Binder edits against an HK97 gp10 family phage protein

The target was an HK97 gp10 family phage protein from a Thermoprotei archaeon.

Target sequence: MIKLYRKLGRIALKEFSDIVVDVEYREDRLRIHIVDGSFLDVWFSLTIKGKYAYHWERRFINGTVYRWDNARHEKWRSIGTYPHHFHEGTREKVKPFYAAKSPEDNFRKVLKYIRNYLSSRK

Starting binder sequence: NPDIDRAHRELRRRSTLRLKLATSTYEGRVFNALFAVPASSEGAADDDSPNTAGWTQVMAYEDPRLLYRALQRLIESNGKLLEDLRRAAQ

Backbone model:
């Protein structure tokens, strides 16, 4: 697990240096510090194979939170990508998450979302 | 912190936005924060006061070392990132 977190930290610093100011290897997760002061926490279960969570914390900025995970909650069974799902801005707004085959590519998808969110669209 | 003050002065010199460093709080936690408003803004509190009424918080860090790194990124971006963060905070 530590080898994977270190690999993801290197990806963040090398490929996403425009939005990433630091990485932090915490006891049970990887934390990516974002240029606006928000952070992305990356967690992989040690006990349930393939279980993950990507949590982008923005509540202290503008009251929002973004989360990509595959926790098996009955209320999300109708999402076409179940158990994979994406909470967009609030826990209650749930969308499909088309997870990649590798954790590295999922991580890139999440950081690309964050990059696009922070970028000027106009 | 003299490094943060220097970076803030450099950013203020380069930016078309009005900028302010102040503390911000969220759920009892204290953040070192950068605030911005357009130069044409009316009703925003004075630039040189700690009052942030009418200002937009564009970044906030509990750790001042991370704030310093972020300010350097804003300087390097020559204004684009700062404007992007201001929009994204709203």
């Amino acid at each position: 697990m530590i080898k994977l977190y270190r690999k993801l930290g290197r990806i963040a610093l090398k490929e996403f240096s425009d939005i990433v100011v630091d990485v932090e290897y915490r006891e049970d997760r990887l934390r990516i510090h974002i240029v606006d002061g928000s952070f992305l926490d990356v967690w992989f279960s040690l006990t349930i194979k393939g279980k993950y969570a990507y949590h982008w914390e923005r509540r202290f900025i503008n009251g929002t939170v973004y989360r990509w995970d595959n926790a098996r909650h009955e209320k999300w069974r109708s999402i076409g990508t179940y158990p994979h799902h994406f909470h967009e801005g609030t826990r209650e707004k749930v969308k499909p998450f088309y997870a990649a085959k590798s954790p590295e590519d999922n991580f890139r998808k999440v950081l690309k979302y964050i990059r696009n969110y922070l970028s000027s669209r106009k | 912190n003299p490094d943060i003050d220097r970076a803030h002065r450099e950013l203020r010199r380069r930016s078309t936005l009005r900028l302010k460093l102040a503390t911000s709080t969220y759920e009892g936690r204290v953040f070192n924060a950068l605030f911005a408003v357009p130069a044409s803004s009316e009703g925003a509190a004075d630039d040189d006061s700690p009052n942030t009424a009418g200002w937009t918080q564009v970044m906030a860090y509990e750790d001042p070392r991370l704030l310093y790194r972020a300010l350097q990124r804003l300087i390097e971006s020559n204004g684009k990132l700062l404007e992007d963060l201001r929009r994204a905070a709203q």

Each effect reported here rests on a computed assessment of a predicted structure, and nothing was measured.

The first variant made the edit K80P in a binder loop, where the lysine only grazed target S120. Following this edit, the binder was predicted to bind far less tightly than the starting baseline. No reliable pose emerged. So small a contact did not explain the loss, though proline may have strained the loop in this particular sequence.

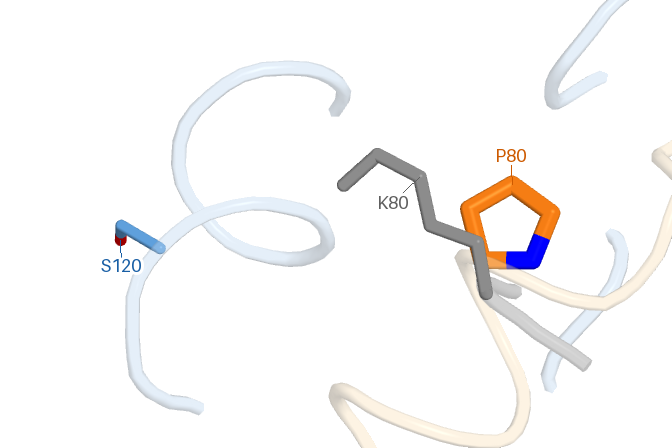
K80P near target S120, with the old side chain gray, the new one orange and target residues blue, as in all close-ups. Only one of the repeated predictions is pictured each time, with dashes for its possible hydrogen bonds; the text follows the consensus of the predictions, so the two can differ.

The next variant combined Y26F, F31Y and N78G. Binder Y26, on strand 1, lay against target R59 and F60, while binder F31, on strand 2, touched the same F60. The loop residue N78 had no stable contact. After these edits, the binder was expected to bind much more loosely, and it could not be placed with confidence. Both aromatic rings were preserved, so added flexibility from the glycine was one possible cause, but no edit was isolated.

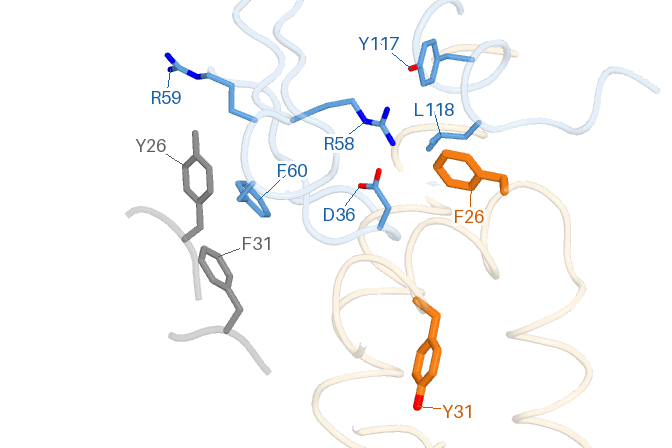
Y26F and F31Y laid onto the earlier pose, with target D36, R58, R59, F60, Y117 and L118.

Y61K changed strand 3 of the binder. The tyrosine packed against target V21, D36 and G37 and hydrogen-bonded to the backbone of I34, V35 and G37. The computed effect on binding was strongly detrimental, leaving no dependable pose. A flexible, charged lysine was probably a poor substitute for a flat ring on this partly nonpolar patch, even with the acidic D36 nearby.

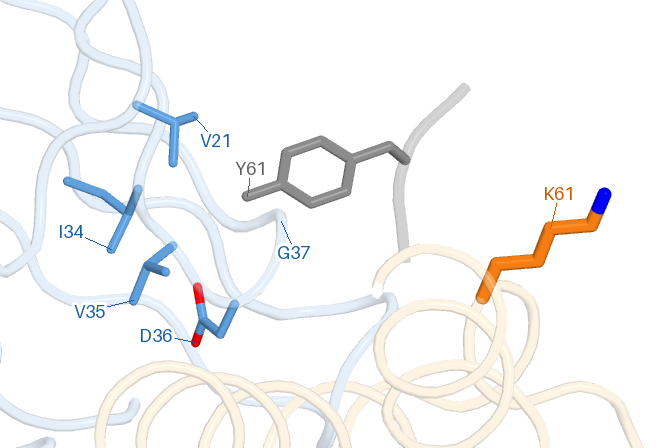
Y61K laid onto the earlier pose, with target V21, I34, V35, D36 and G37.

A60G, K80R and L81V came together. Binder A60, on strand 3, made a backbone-to-backbone hydrogen bond with target D36 and touched target F60. In the binder loop, K80 brushed target S120 and L81 rested on target V35. With these edits in place, the modelled binder appeared to fall far short of the baseline, and its position was uncertain. Glycine may have loosened the strand and valine shortened the reach to V35, although their shares could not be separated.

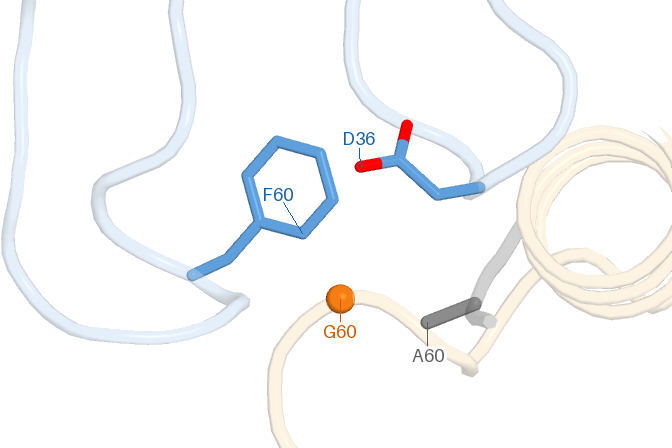
A60G laid onto the earlier pose, with target D36 and F60.

Another variant carried F31L, R73D and D84Q. Binder F31 touched target F60. Binder R73, on helix 2, hydrogen-bonded to the backbone of target S17 and V20 and packed on V35, while binder D84, on helix 3, met target S119 and the backbone of S120. This binder was predicted to hold the target far less tightly, with no trustworthy pose. Aspartate cannot donate hydrogen bonds to backbone carbonyls as arginine does, which made R73D a plausible but unproven contributor.

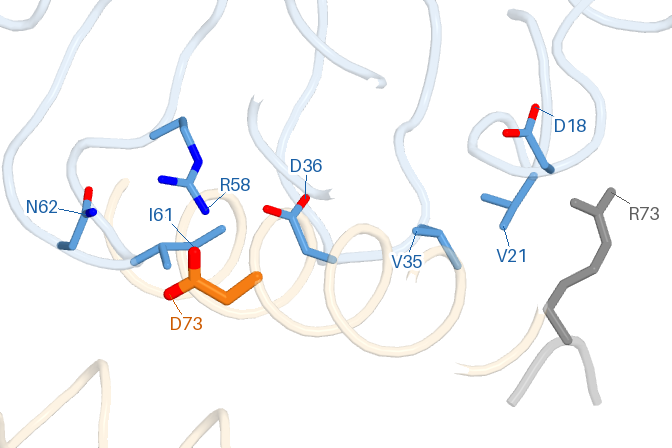
R73D laid onto the earlier pose, with target D18, V21, V35, D36, R58, I61 and N62.

A60N replaced the binder alanine that paired with the backbone of target D36 and touched target F60. After this edit, the binder was predicted to bind more loosely. The asparagine kept both interactions and added a hydrogen bond to the backbone of target F60, so the contacts alone did not explain the decline. Fitting a larger, polar group beside that ring may have cost more than the bond returned.

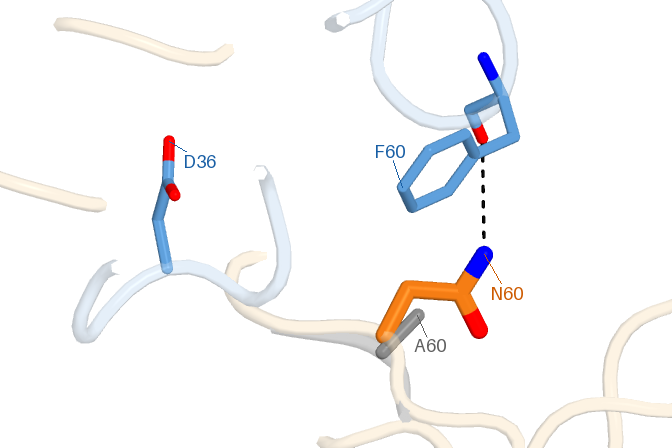
A60N with target D36 and F60.

A88F changed a binder alanine on helix 3 that sat against target Y117 and L118. The modelled effect on binding was severely detrimental, and no confident placement remained. The helix probably approached the target too closely here to leave room for a phenyl ring.

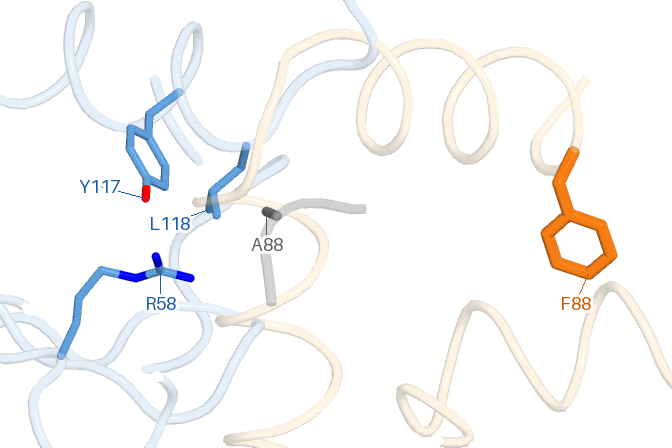
A88F laid onto the earlier pose, with target R58, Y117 and L118.

Q57I, Y61F and D84A were tried together. Binder Q57, on strand 3, hydrogen-bonded to the backbone of target F60. Binder Y61 lay on target V21 and the I34 to G37 stretch, and binder D84 met target S119 and S120. With these edits, the binder appeared in the prediction to underperform the baseline badly. The pose shifted, binder I57 only skimmed target F60, and binder F61 and A84 had no lasting contacts. Removing three polar anchors at once may have let the binder slide.

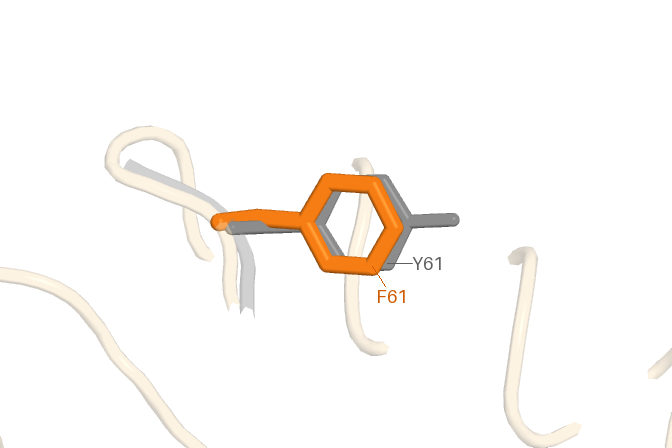
Y61F, with the old binder laid onto the new pose and no target residue close enough to draw.

The next variant held L66M, R87H and A88G. Binder L66, on helix 2, packed against target D22 and H33. On helix 3, R87 scarcely reached target S120, and A88 touched target Y117 and L118. The binder was predicted to bind much less tightly. Methionine kept the leucine's partners, and histidine packed on and hydrogen-bonded to target R121. However, binder G88 made no steady contact, and binder Q57 lost its bond to target F60. Losing the alanine's packing and helix preference may have outweighed the gain.

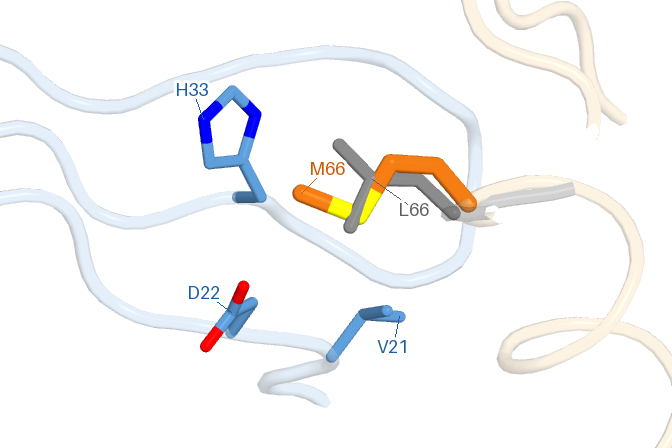
L66M with target V21, D22 and H33.

Y61F was then made alone, removing the hydroxyl from the binder tyrosine that packed on target V21, D36 and G37 and bonded to the backbone of I34, V35 and G37. After this edit, the binder was predicted to bind tighter, and it became the baseline. The phenylalanine packed on target V21, V35, D36 and G37. Those backbone bonds disappeared, as did the one from binder Q57 to target F60. The site seemed to reward the ring itself, and the hydroxyl may not have repaid the cost of shedding its water.

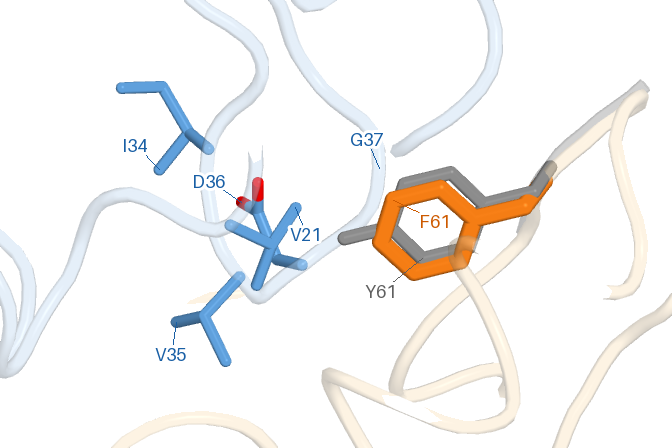
Y61F with target V21, I34, V35, D36 and G37.

F61H altered that same binder ring, now resting on target V21, V35, D36 and G37. The predicted effect on binding was heavily detrimental, with no reliable pose. Histidine is aromatic but smaller and more polar, which suggested that the site needed a sizeable hydrophobic face.

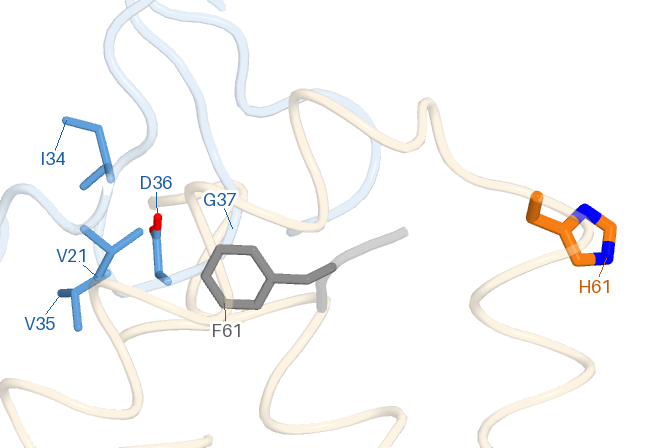
F61H laid onto the earlier pose, with target V21, I34, V35, D36 and G37.

F61Q, L66T and R87E followed. Binder F61 covered the patch around target V35, binder L66 touched target D22 and H33, and binder R87 now lay against target R121. With these edits, the modelled binder appeared to trail the baseline by a wide margin, and no convincing complex was predicted. Polar replacements at two packing positions were a likely liability, and any attraction between the glutamate and target R121 did not rescue the variant.

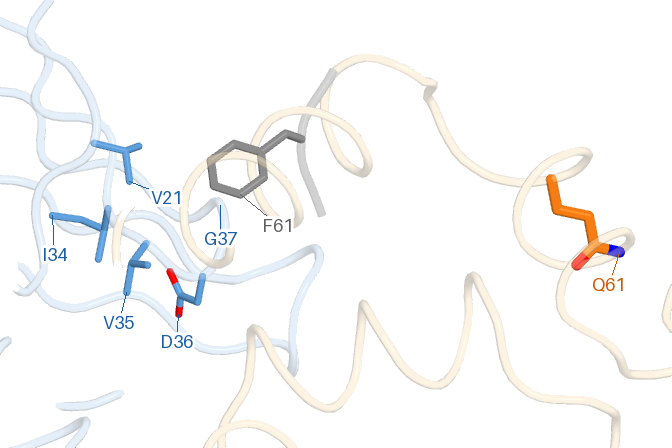
F61Q laid onto the earlier pose, with target V21, I34, V35, D36 and G37.

Another variant combined L21R, L81Q and D84P. Binder L21, on strand 1, had no regular target contact, whereas binder L81 touched target V35 and binder D84 touched target S119. This binder was expected to bind far less tightly, and its pose was unresolved. Proline could have disturbed helix 3, and replacing two leucines with polar residues could have weakened the fold or the interface.

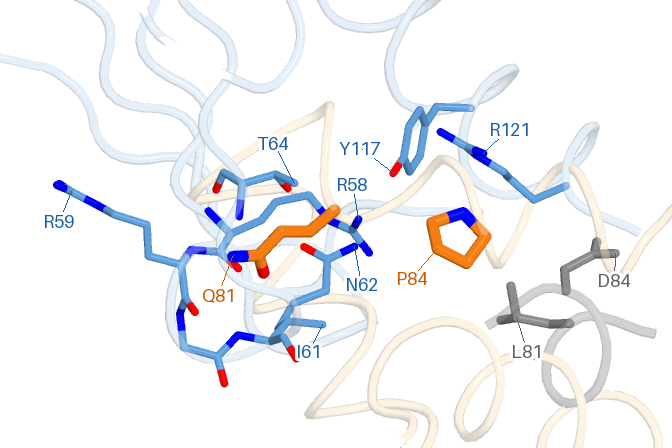
D84P and L81Q laid onto the earlier pose, with target R58, R59, F60, I61, N62, T64, Y117 and R121.

A60V, K80R and L85F were made together. Binder A60 paired with the backbone of target D36, binder K80 no longer had a steady partner, and binder L85, on helix 3, packed on target V35, D36 and L118. After these edits, the binder was predicted to bind far more loosely. Valine kept the backbone bond and touched target F60 and I61, phenylalanine kept the leucine's partners, and arginine found none. Binder D84 gained packing on target S120, but binder F61, L81 and A88 lost their packing on target V21, V35 and L118, respectively. The added bulk may have wedged the surfaces apart.

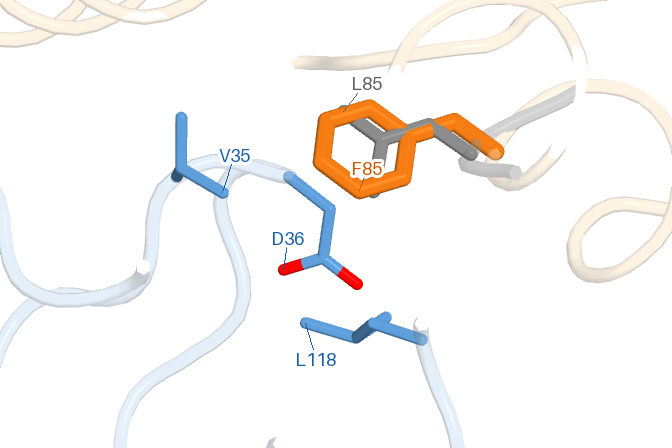
L85F with target V35, D36 and L118.

The next edits were F31D, F61L and A88Q. Binder F31 touched target F60, and binder F61 covered the V35 patch. Binder A88 packed on target L118, and its backbone hydrogen-bonded to target R58. The computed effect on binding was sharply detrimental, without a credible pose. Losing two rings while enlarging the residue at 88 offered several possible causes, none tested separately here.

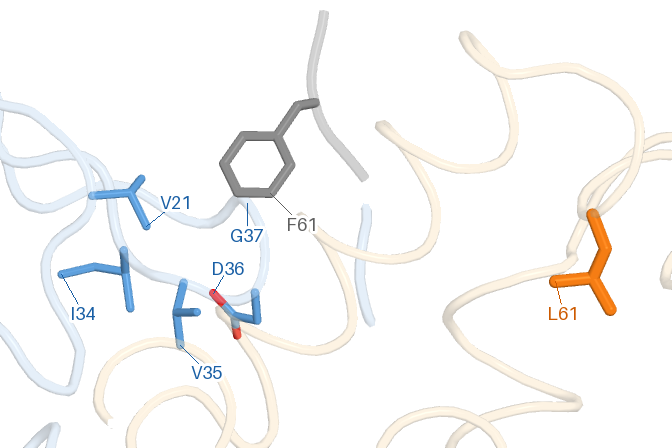
F61L laid onto the earlier pose, with target V21, I34, V35, D36 and G37.

Y26F, F31Y and K80P were then combined. Binder Y26 packed on target R59 and F60, binder F31 also touched F60, and binder K80 had no stable contact. With these edits in place, the binder appeared to outbind the baseline in the prediction, and all three were carried forward. Both rings kept their partners, and the proline had none. Binder Q57 regained its bond to the backbone of target F60, and binder A88 again packed on target Y117, suggesting slightly better seating. All three edits had appeared in much poorer variants, so their effect seemed to depend on context, perhaps on binder F61 or, for the ring swaps, on keeping N78.

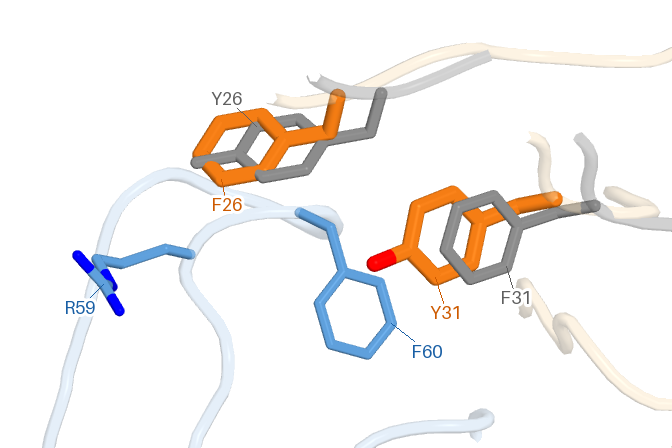
Y26F and F31Y with target R59 and F60.

N32Y, L74I and R86L changed binder strand 2, helix 2 and helix 3, at positions without steady target contacts. Following these edits, the binder was predicted to bind more tightly, and it became the baseline. None of the new residues engaged the target consistently. Elsewhere, binder Q57 bonded to the backbone of target I61, binder R69 packed on target V21, and binder P80 reached target V35, while binder R73, L81 and L85 lost their packing on V35. The benefit was probably indirect, through the binder's own shape, and could not be assigned to one edit.

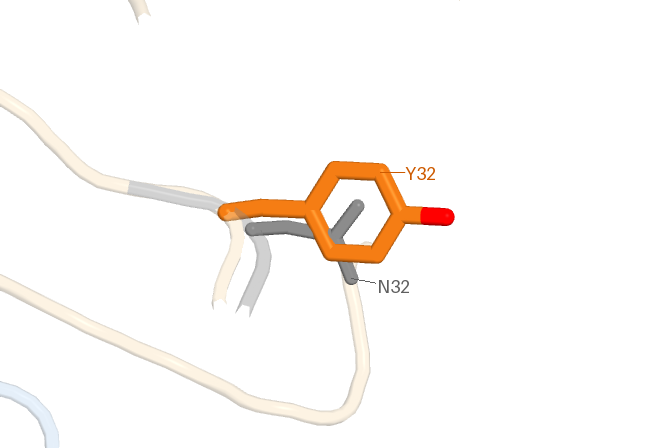
N32Y, with no target residue close enough to draw.

That variant was the best overall, carrying Y26F, F31Y, N32Y, Y61F, L74I, K80P and R86L. It had a confidently modelled interface and was predicted to bind far better than the start.

Final binder sequence: NPDIDRAHRELRRRSTLRLKLATSTFEGRVYYALFAVPASSEGAADDDSPNTAGWTQVMAFEDPRLLYRALQRIIESNGPLLEDLLRAAQ

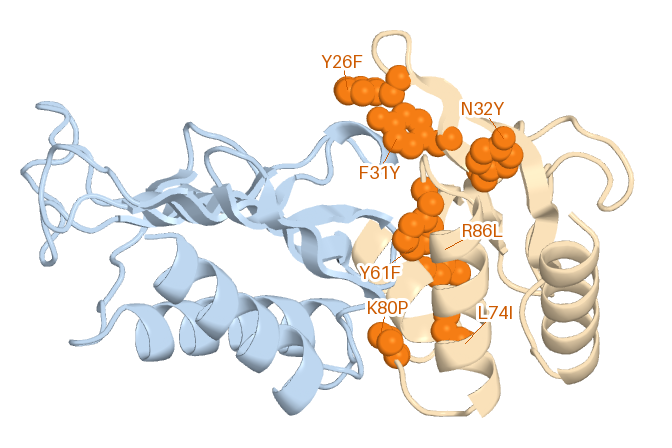
The final complex, with the target pale blue, the binder pale orange and side chains that differ from the start as orange spheres.

For this target, the predictions favored a hydrophobic aromatic ring at binder position 61, lying over target V35 to G37, with phenylalanine ahead of tyrosine. They favored alanine at binder 60, where the backbone paired with target D36, and at 88, against target Y117 and L118. The best design also held aromatic rings at 26 and 31 against target F60, with Q57 bonding to the nearby target backbone. Binder M59, L66, A70, P80 and L85 supplied further packing. Binder R69 formed a salt bridge with target D22, R73 bonded to the backbone of target S17 and V20, and D84 bonded to target S120, although these roles were not tested singly.

The predictions argued most directly against lysine or histidine at binder 61, asparagine at 60 and phenylalanine at 88. Less certainly, they disfavored glycine at contact positions, added bulk at 85, proline in helix 3 and removing several polar anchors together. Overall, they favored close packing over extra hydrogen bonds, and judging each edit within the sequence that carried it.